# Nanobody substitutions against a 3-hydroxyacyl-ACP dehydratase

The target is a 3-hydroxyacyl-ACP dehydratase from unclassified Lentisphaerota.

Target sequence: MSDSFLRNALRQRLRAIAIADDRRSGSLSITFDRAFPGFDGHFAEQSIVPGLCFIQLAVILAEEIRSQPTRLAEIIRLKSLKPIQPEESVNLALTRRNGRWQAVTTTPAGETVCQLLFTVKDA

Starting nanobody, numbered sequentially along the chain: EVQLVESGGGLVQAGGSLRLSCAASGSLSSAFMVGWYRQAPGKQRVVVASITSNGYTYYSNSVKGRFTISRDNAKNTVYLQMNSLKPEDTAVYYCWLRYFGLKKYWGQGTQVTVSS

Predicted complex (target, then binder):
Amino acid sequence: MSDSFLRNALRQRLRAIAIADDRRSGSLSITFDRAFPGFDGHFAEQSIVPGLCFIQLAVILAEEIRSQPTRLAEIIRLKSLKPIQPEESVNLALTRRNGRWQAVTTTPAGETVCQLLFTVKDA
Amino acid sequence: EVQLVESGGGLVQAGGSLRLSCAASGSLSSAFMVGWYRQAPGKQRVVVASITSNGYTYYSNSVKGRFTISRDNAKNTVYLQMNSLKPEDTAVYYCWLRYFGLKKYWGQGTQVTVSS
């Protein structure tokens, strides 16, 4: 599955998105229905959202905050804490500071799913 | 350091209503998520409701349709409107808040007791 295809599948599933007035932070919410293409392929015996989906969501939100085409430059730190299964939802919080982006993905109950520190560049 | 103070708890008959408030010392408009947990005697603390900065609301199945979470950023206050209360809603209700960092902040809790 291409990165463009995955990004489009993620965008189609966004439940909500908001960007702070100062454009230094934002959040999004998404539900991974059973038809989500990210469940296909090499994970036939495992029904969890691939970790790269949370990276792509963070880049999507960074693109919205930046209002310009954006791609991942570097992953500085990634910590995966809780798997997400089909029909589950997550919320993602993103903030920028000193040229870096910090993303925290949580369950609707506020439990941490994924922590990501990264940089982006123009696409 | 953020302080959260819950209020509005009390004793109410089954079928009644209560409105919980949670006053935050820090800016609520800057919060990523705010919500309510509850803890019944002898049980683990479980989620009741949450609302994100993008307006996405979540309710546990046990309260959906009866409880409504809201926030008033100007008053720095989160509310939980609880209608059609049942004895199983008896618990200590905790407000919590999460900014865009990793730390969660908790209130001290307010007791809700629903008599049959």

All structures and binding outcomes here are computed predictions, and none has been checked by experiment.

## Binder positions 50 and 32, in CDR2 and CDR1

Is S50M tolerated without loss of predicted affinity? No, a great deal of predicted affinity is lost. In the starting design, the binder's S50 hydrogen-bonds to the backbone of target P108, whereas the variant cannot be placed reliably on the target. Methionine lacks the hydroxyl and is much longer, so it may both remove the bond and crowd the target loop.

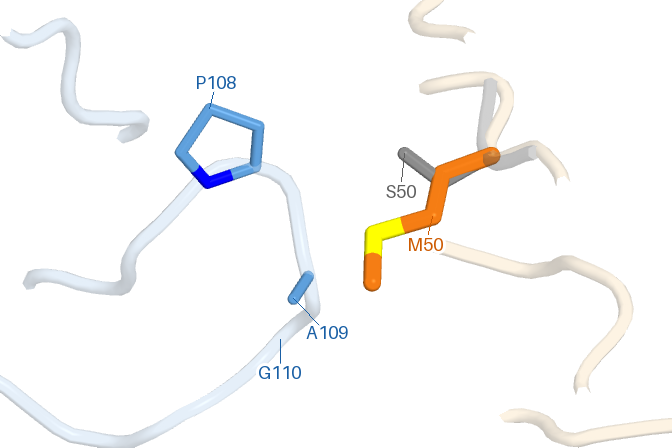
S50M, overlaid on the earlier design's pose, with the old side chain in gray, the new one in orange and target P108, A109 and G110 in blue. Each close-up shows one of several predicted models, with close polar atoms joined by dashes; the description keeps to bonds found in a majority of the models.

Is the F32Y variant predicted to be the better binder here? No, it is predicted to be far worse. The binder's F32 lies against target strand residues S27, N91, L92 and A93, and with tyrosine no dependable binding arrangement emerges. Since only a hydroxyl is added, the site probably has little tolerance for bulk or polarity at the ring's tip.

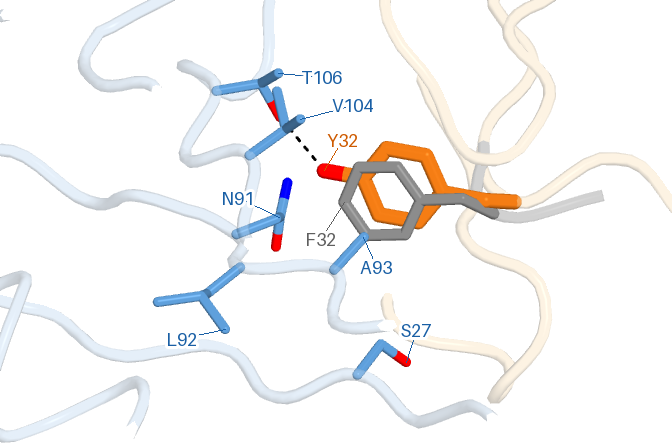
F32Y among target S27, N91, L92, A93, V104 and T106.

Does F32R confer improved recognition of the target? No, predicted recognition worsens sharply. The ring that covered target S27 and N91 through A93 is gone, and the modelled complex is too uncertain to show new contacts. A flexible, charged side chain is likely a poor replacement for a flat, nonpolar one.

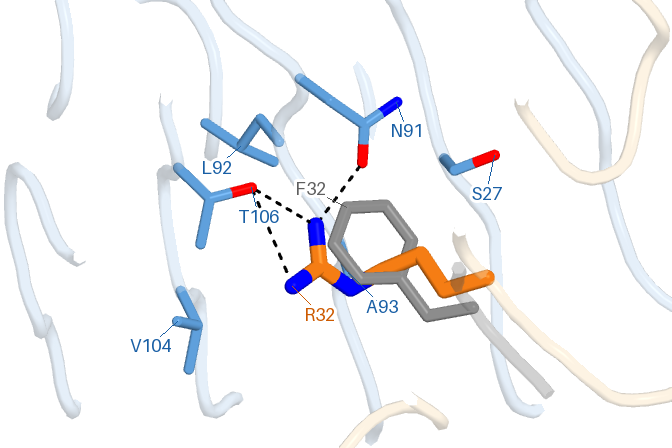
F32R with target S27, N91, L92 and A93.

Might S50P make this nanobody a weaker binder? Yes, it is predicted to be weaker. Proline touches target A109 but cannot make serine's hydrogen bond to the P108 backbone. The binder's N54 also loses its contact with target A16 and its bond to S29, and binder R98 releases the backbone of target G110, suggesting a shift across the interface. The starting design remains the running best.

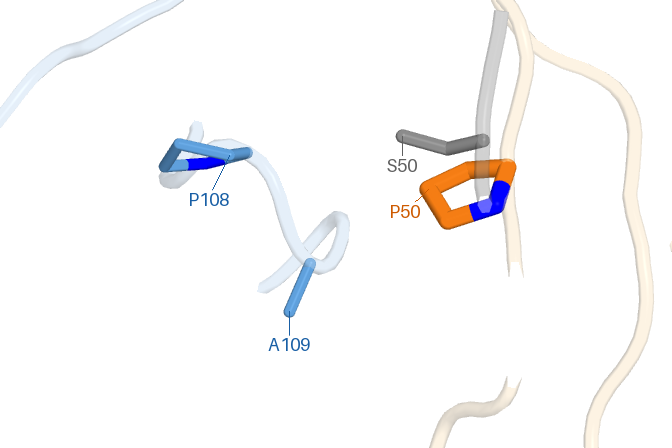
S50P beside target P108 and A109.

## CDR3 and the aromatic contacts of the other loops

Is R98I tolerated without loss of predicted affinity? Yes, and predicted affinity even improves. The binder's R98 hydrogen-bonds to target T112 and the G110 backbone. Isoleucine gives up these bonds and rests against G110, while binder M33 gains contact with target N91. Compact nonpolar packing may be worth more here than bonds that require a long, charged side chain to shed water and hold still. R98I joins the running best.

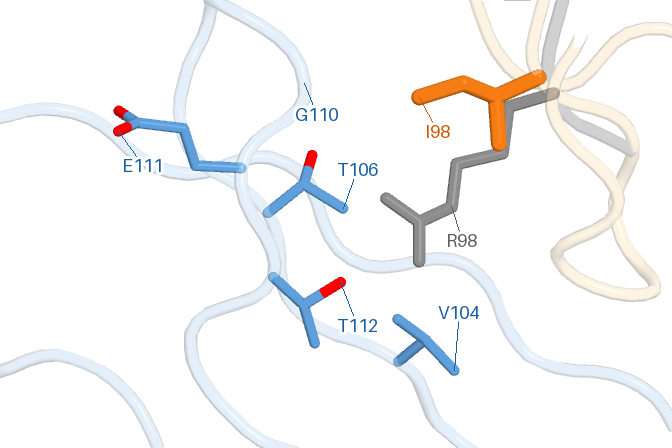
R98I with target V104, T106, G110, E111 and T112.

With R98I in place, is the F32Y variant predicted to be the better binder? No, it is again predicted to be far worse. In the running best, F32 contacts target S27, N91, L92, A93 and T106, but the tyrosine variant finds no convincing fit. The substitution in CDR3 evidently does nothing to accommodate the hydroxyl.

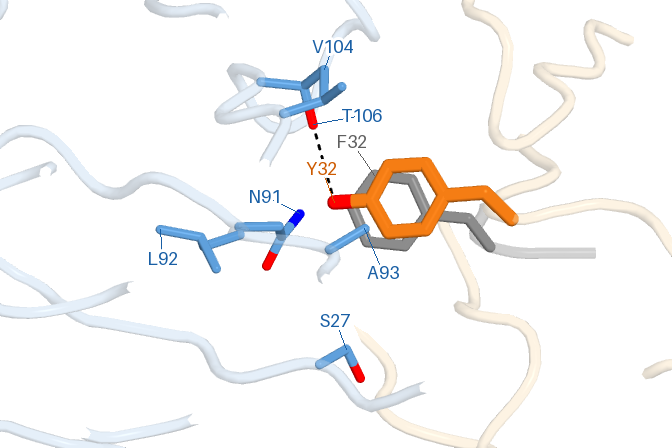
F32Y with target S27, N91, L92, A93 and T106.

Does Y58D confer improved recognition of the target? No, predicted recognition becomes much worse. The binder's Y58 leans on target P108, and with aspartate the nanobody's placement becomes uncertain. Aromatic rings often pair well with proline, and a short carboxylate probably cannot supply that surface.

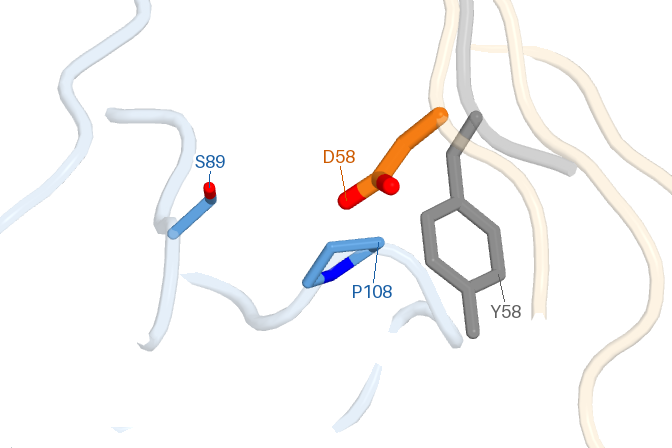
Y58D near target S89 and P108.

Could K104R make the nanobody a weaker binder? No, it is in fact predicted to be stronger. The binder's K104 hydrogen-bonds to the backbone of target G110. Arginine, with its broader array of hydrogen-bond donors, keeps that bond and adds one to target T112. This may help in the present design, though it does not establish that the added bond causes the gain. The running best is now R98I/K104R.

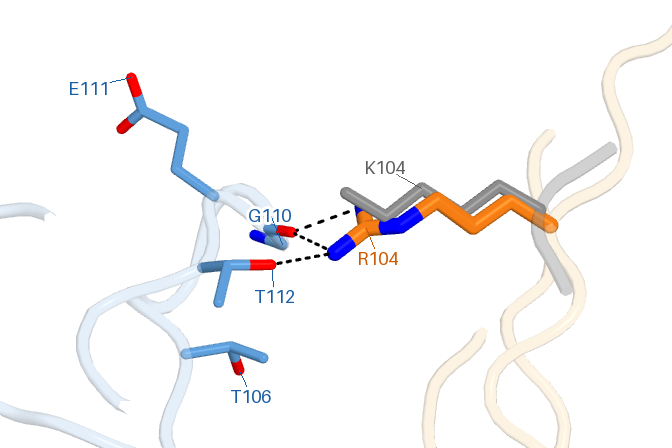
K104R with target T106, G110, E111 and T112.

## CDR2 and CDR1 against the target's strands and loop

Is Y56E tolerated without loss of predicted affinity? No, predicted affinity falls. The binder's Y56 lies against target R15 and S29 and hydrogen-bonds to S89. Glutamate keeps the S29 contact and forms a salt bridge with R15, but drops the S89 bond. Binder Y58 and L102 gain contacts with target A109 and Q115, respectively, while binder M33 leaves target N91 and binder N54 leaves target I17 and A18. The charge pair apparently cannot repay the loss of the ring and the surrounding packing.

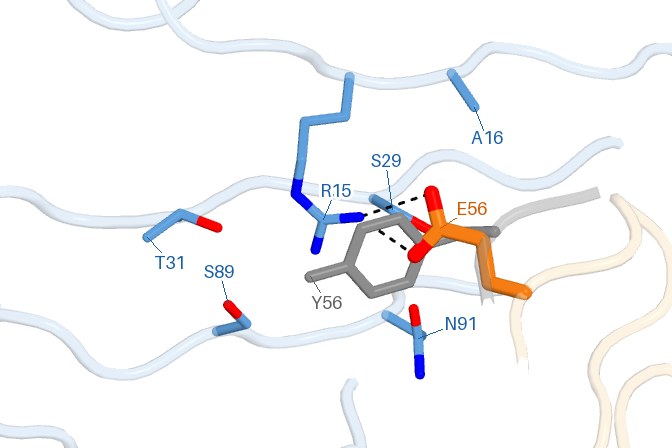
Y56E with target R15, S29, S89 and N91.

Is the S50N variant predicted to be the better binder here? No, it is predicted to be far worse. Asparagine preserves serine's bond to the backbone of target P108 and adds one to A109. Binder Y56 also gains a bond to target R15, and binder Y58 reaches target A109. However, binder M33 loses target P108, and binder N54 loses target I17 and its bond to S29. A residue larger than serine may push its neighbours out of place even while bonding well itself.

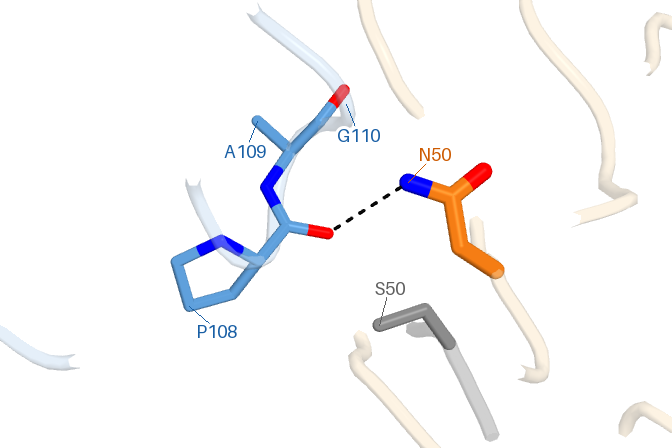
S50N beside target P108, A109 and G110.

Does V34M confer improved recognition of the target? No, predicted recognition is essentially unaffected. Neither valine nor methionine at binder position 34 makes lasting contact with the target. The bond from binder R104 to target T112 disappears at no evident cost, which suggests that it is dispensable. V34M is not carried forward.

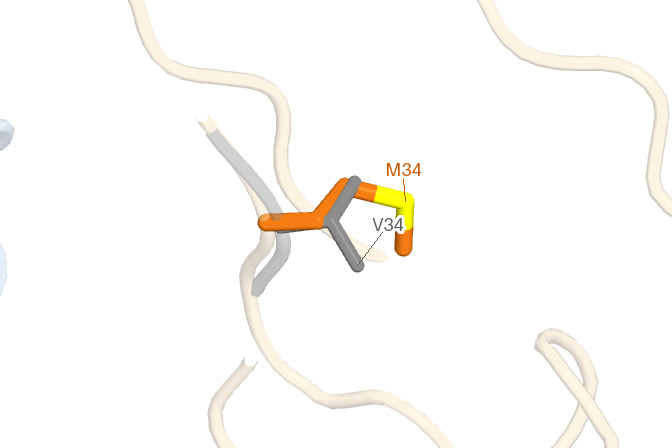
V34M, with no target residue close enough to be drawn.

Would F32L make this a weaker binder of the target? Yes, it is predicted to be much weaker. Where phenylalanine spans target S27, N91, L92 and A93, leucine reaches only A93. Binder F100 picks up target L94, but binder M33 loses target G110, and binder N54 loses target I17 and its bond to S29. Being hydrophobic seems insufficient here without the breadth of the ring.

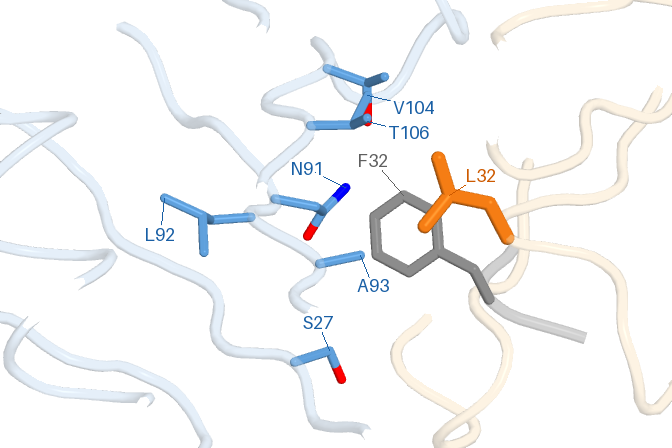
F32L among target S27, N91, L92 and A93.

Is T52V tolerated without loss of predicted affinity? Yes, and predicted affinity rises. Both side chains sit against target N91, although the variant loses binder M33's contact with target G110 and binder Y56's bond to target S89. The contacts alone do not explain the gain. Valine has nearly threonine's shape with a methyl in place of the hydroxyl, so it may be easier to bury. The running best becomes T52V/R98I/K104R.

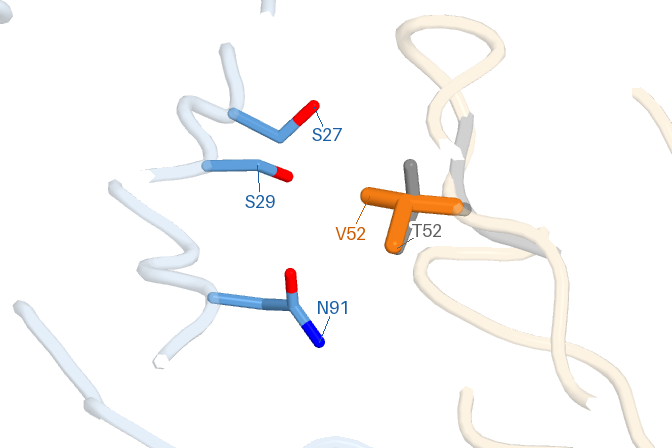
T52V with target S27, S29 and N91.

Is the F32V variant predicted to be the better binder here? No, it is predicted to be far worse. Valine retains target A93 but gives up phenylalanine's contacts with S27, N91 and L92, while binder F100 trades target S27 for L94. As with leucine, a smaller aliphatic side chain probably leaves too much of the strand surface uncovered.

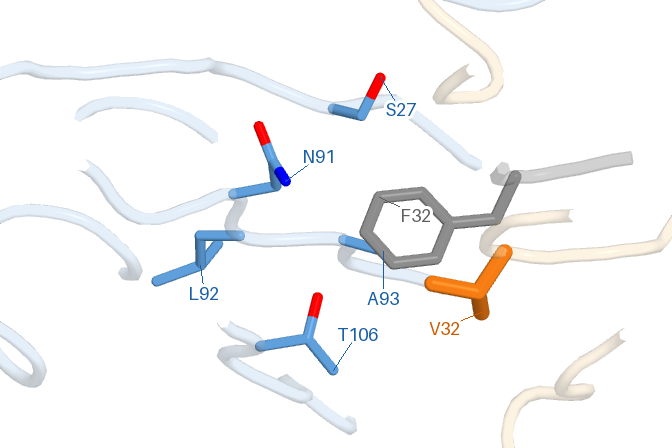
F32V with target S27, N91, L92, A93 and T106.

## Polar side chains in CDR2 and CDR3

Does S53N confer improved recognition of the target? No, predicted recognition stays about the same. Asparagine hydrogen-bonds to target S27 just as serine does. Binder Y56 regains its bond to target S89, while target S27 loses its bond to the backbone of binder N54 and its contact with binder F100. Either small polar residue appears adequate, and the running best keeps S53.

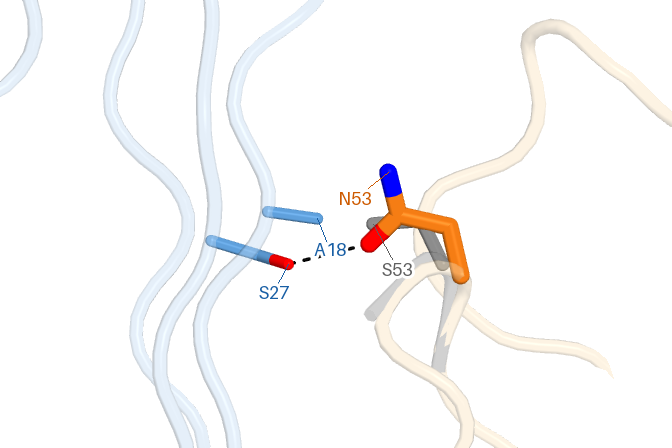
S53N near target A18 and S27.

Might R104S make the nanobody a weaker binder? No, it is predicted to be roughly equivalent. In the running best, R104 bonds to the backbone of target G110 but no longer to T112, and serine makes no persistent contact at all. Packing against target A109 passes from binder W96 to binder Y37. Despite the earlier gain from arginine, its contacts seem unnecessary in this design. R104S is not adopted.

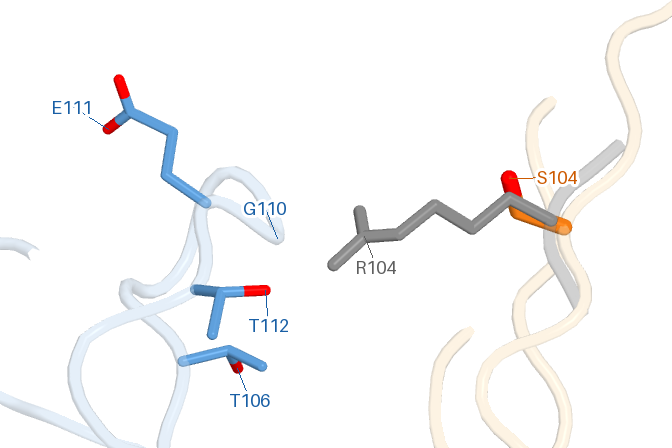
R104S with target T106, G110, E111 and T112.

Is N54Q tolerated without loss of predicted affinity? No, predicted affinity drops steeply. The binder's N54 fits against target A16, I17 and A18, bonds to S27 and S29 through its side chain, and also bonds to S27 through its backbone. Glutamine keeps the side-chain bonds but loses the backbone bond and the I17 contact, while binder M33 exchanges target N91 for G110. With the amide unchanged, the extra methylene probably spoils a close fit.

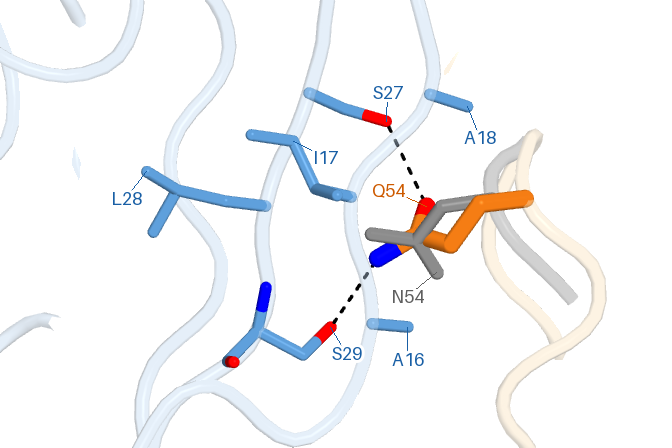
N54Q with target A16, I17, A18, S27, L28 and S29.

Is the Y56H variant predicted to be the better binder here? No, it is predicted to be comparable. Histidine lies against target R15 and S29 as tyrosine does, and binder M33 regains target G110. Taken with Y56E, this suggests that a flat ring suits the position better than a negative charge. The running best keeps Y56.

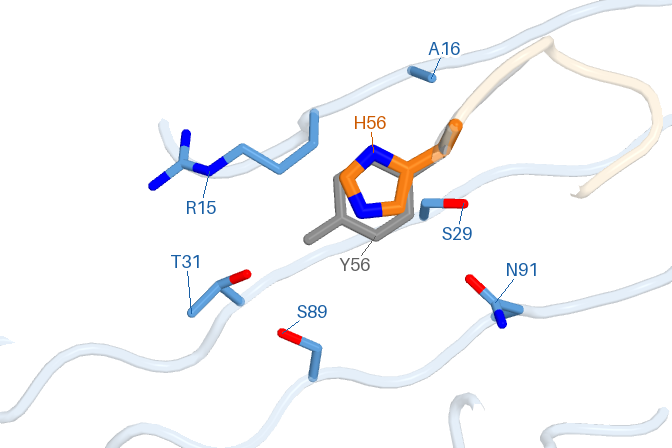
Y56H with target R15, S29, T31 and S89.

Does R104Q confer improved recognition of the target? No, predicted recognition is about unchanged. Glutamine only grazes target G110, where arginine forms a hydrogen bond to the backbone. As with serine, losing that bond appears to cost little, and the running best stays as it is.

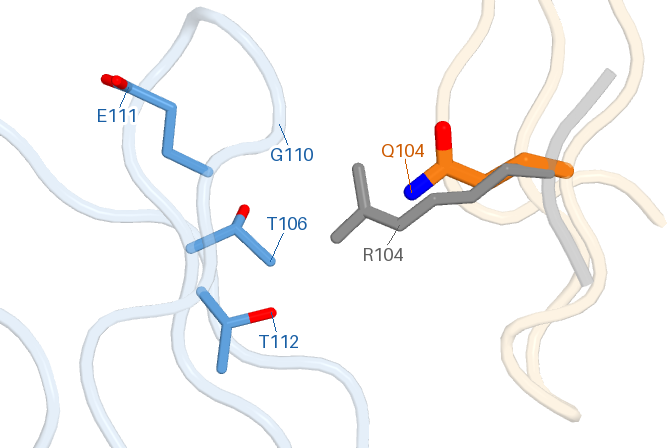
R104Q beside target T106, G110, E111 and T112.

## The whole interface

The best design overall is T52V/R98I/K104R. It is predicted to bind far better than the starting nanobody, and its interface is modelled with confidence.

Final sequence: EVQLVESGGGLVQAGGSLRLSCAASGSLSSAFMVGWYRQAPGKQRVVVASIVSNGYTYYSNSVKGRFTISRDNAKNTVYLQMNSLKPEDTAVYYCWLIYFGLKRYWGQGTQVTVSS

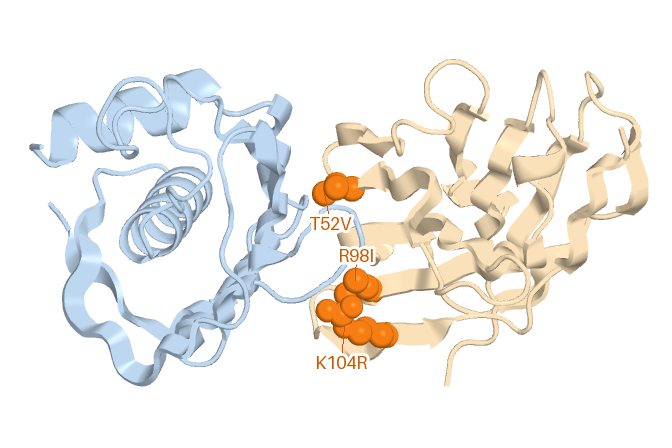
The whole final complex, with the target in pale blue, the binder in pale orange and the side chains changed by T52V/R98I/K104R as orange spheres.

The predictions favor a binder that fits closely over the target's strands and the loop from P108 to G110. On the strands, binder F32 and N54 appear to carry the interface. Position 32 calls for a plain phenyl ring over target S27 and N91 through A93, since tyrosine, arginine, leucine and valine all fare far worse. Position 54 favors asparagine's short amide, bonded to target S27 and S29 and close against A16 through A18.

At the target loop, the predictions favor a small serine at binder position 50, bonded to the backbone of target P108, and an aromatic ring at binder position 58 against that same proline. Branched nonpolar side chains do better than the original polar ones at binder positions 52 and 98, with valine against target N91 and isoleucine against target G110.

Other binder positions allow more freedom. Position 56 accepts tyrosine or histidine, position 53 serine or asparagine, and position 34 valine or methionine. At position 104, arginine improves on lysine, yet serine and glutamine do about as well as arginine in the final background.

The predictions argue against enlarging binder positions 50 or 54, putting proline at 50, or replacing the rings at 32, 56 and 58 with charged side chains. A new hydrogen bond or salt bridge is not enough to improve predicted binding when the packing around it is disturbed.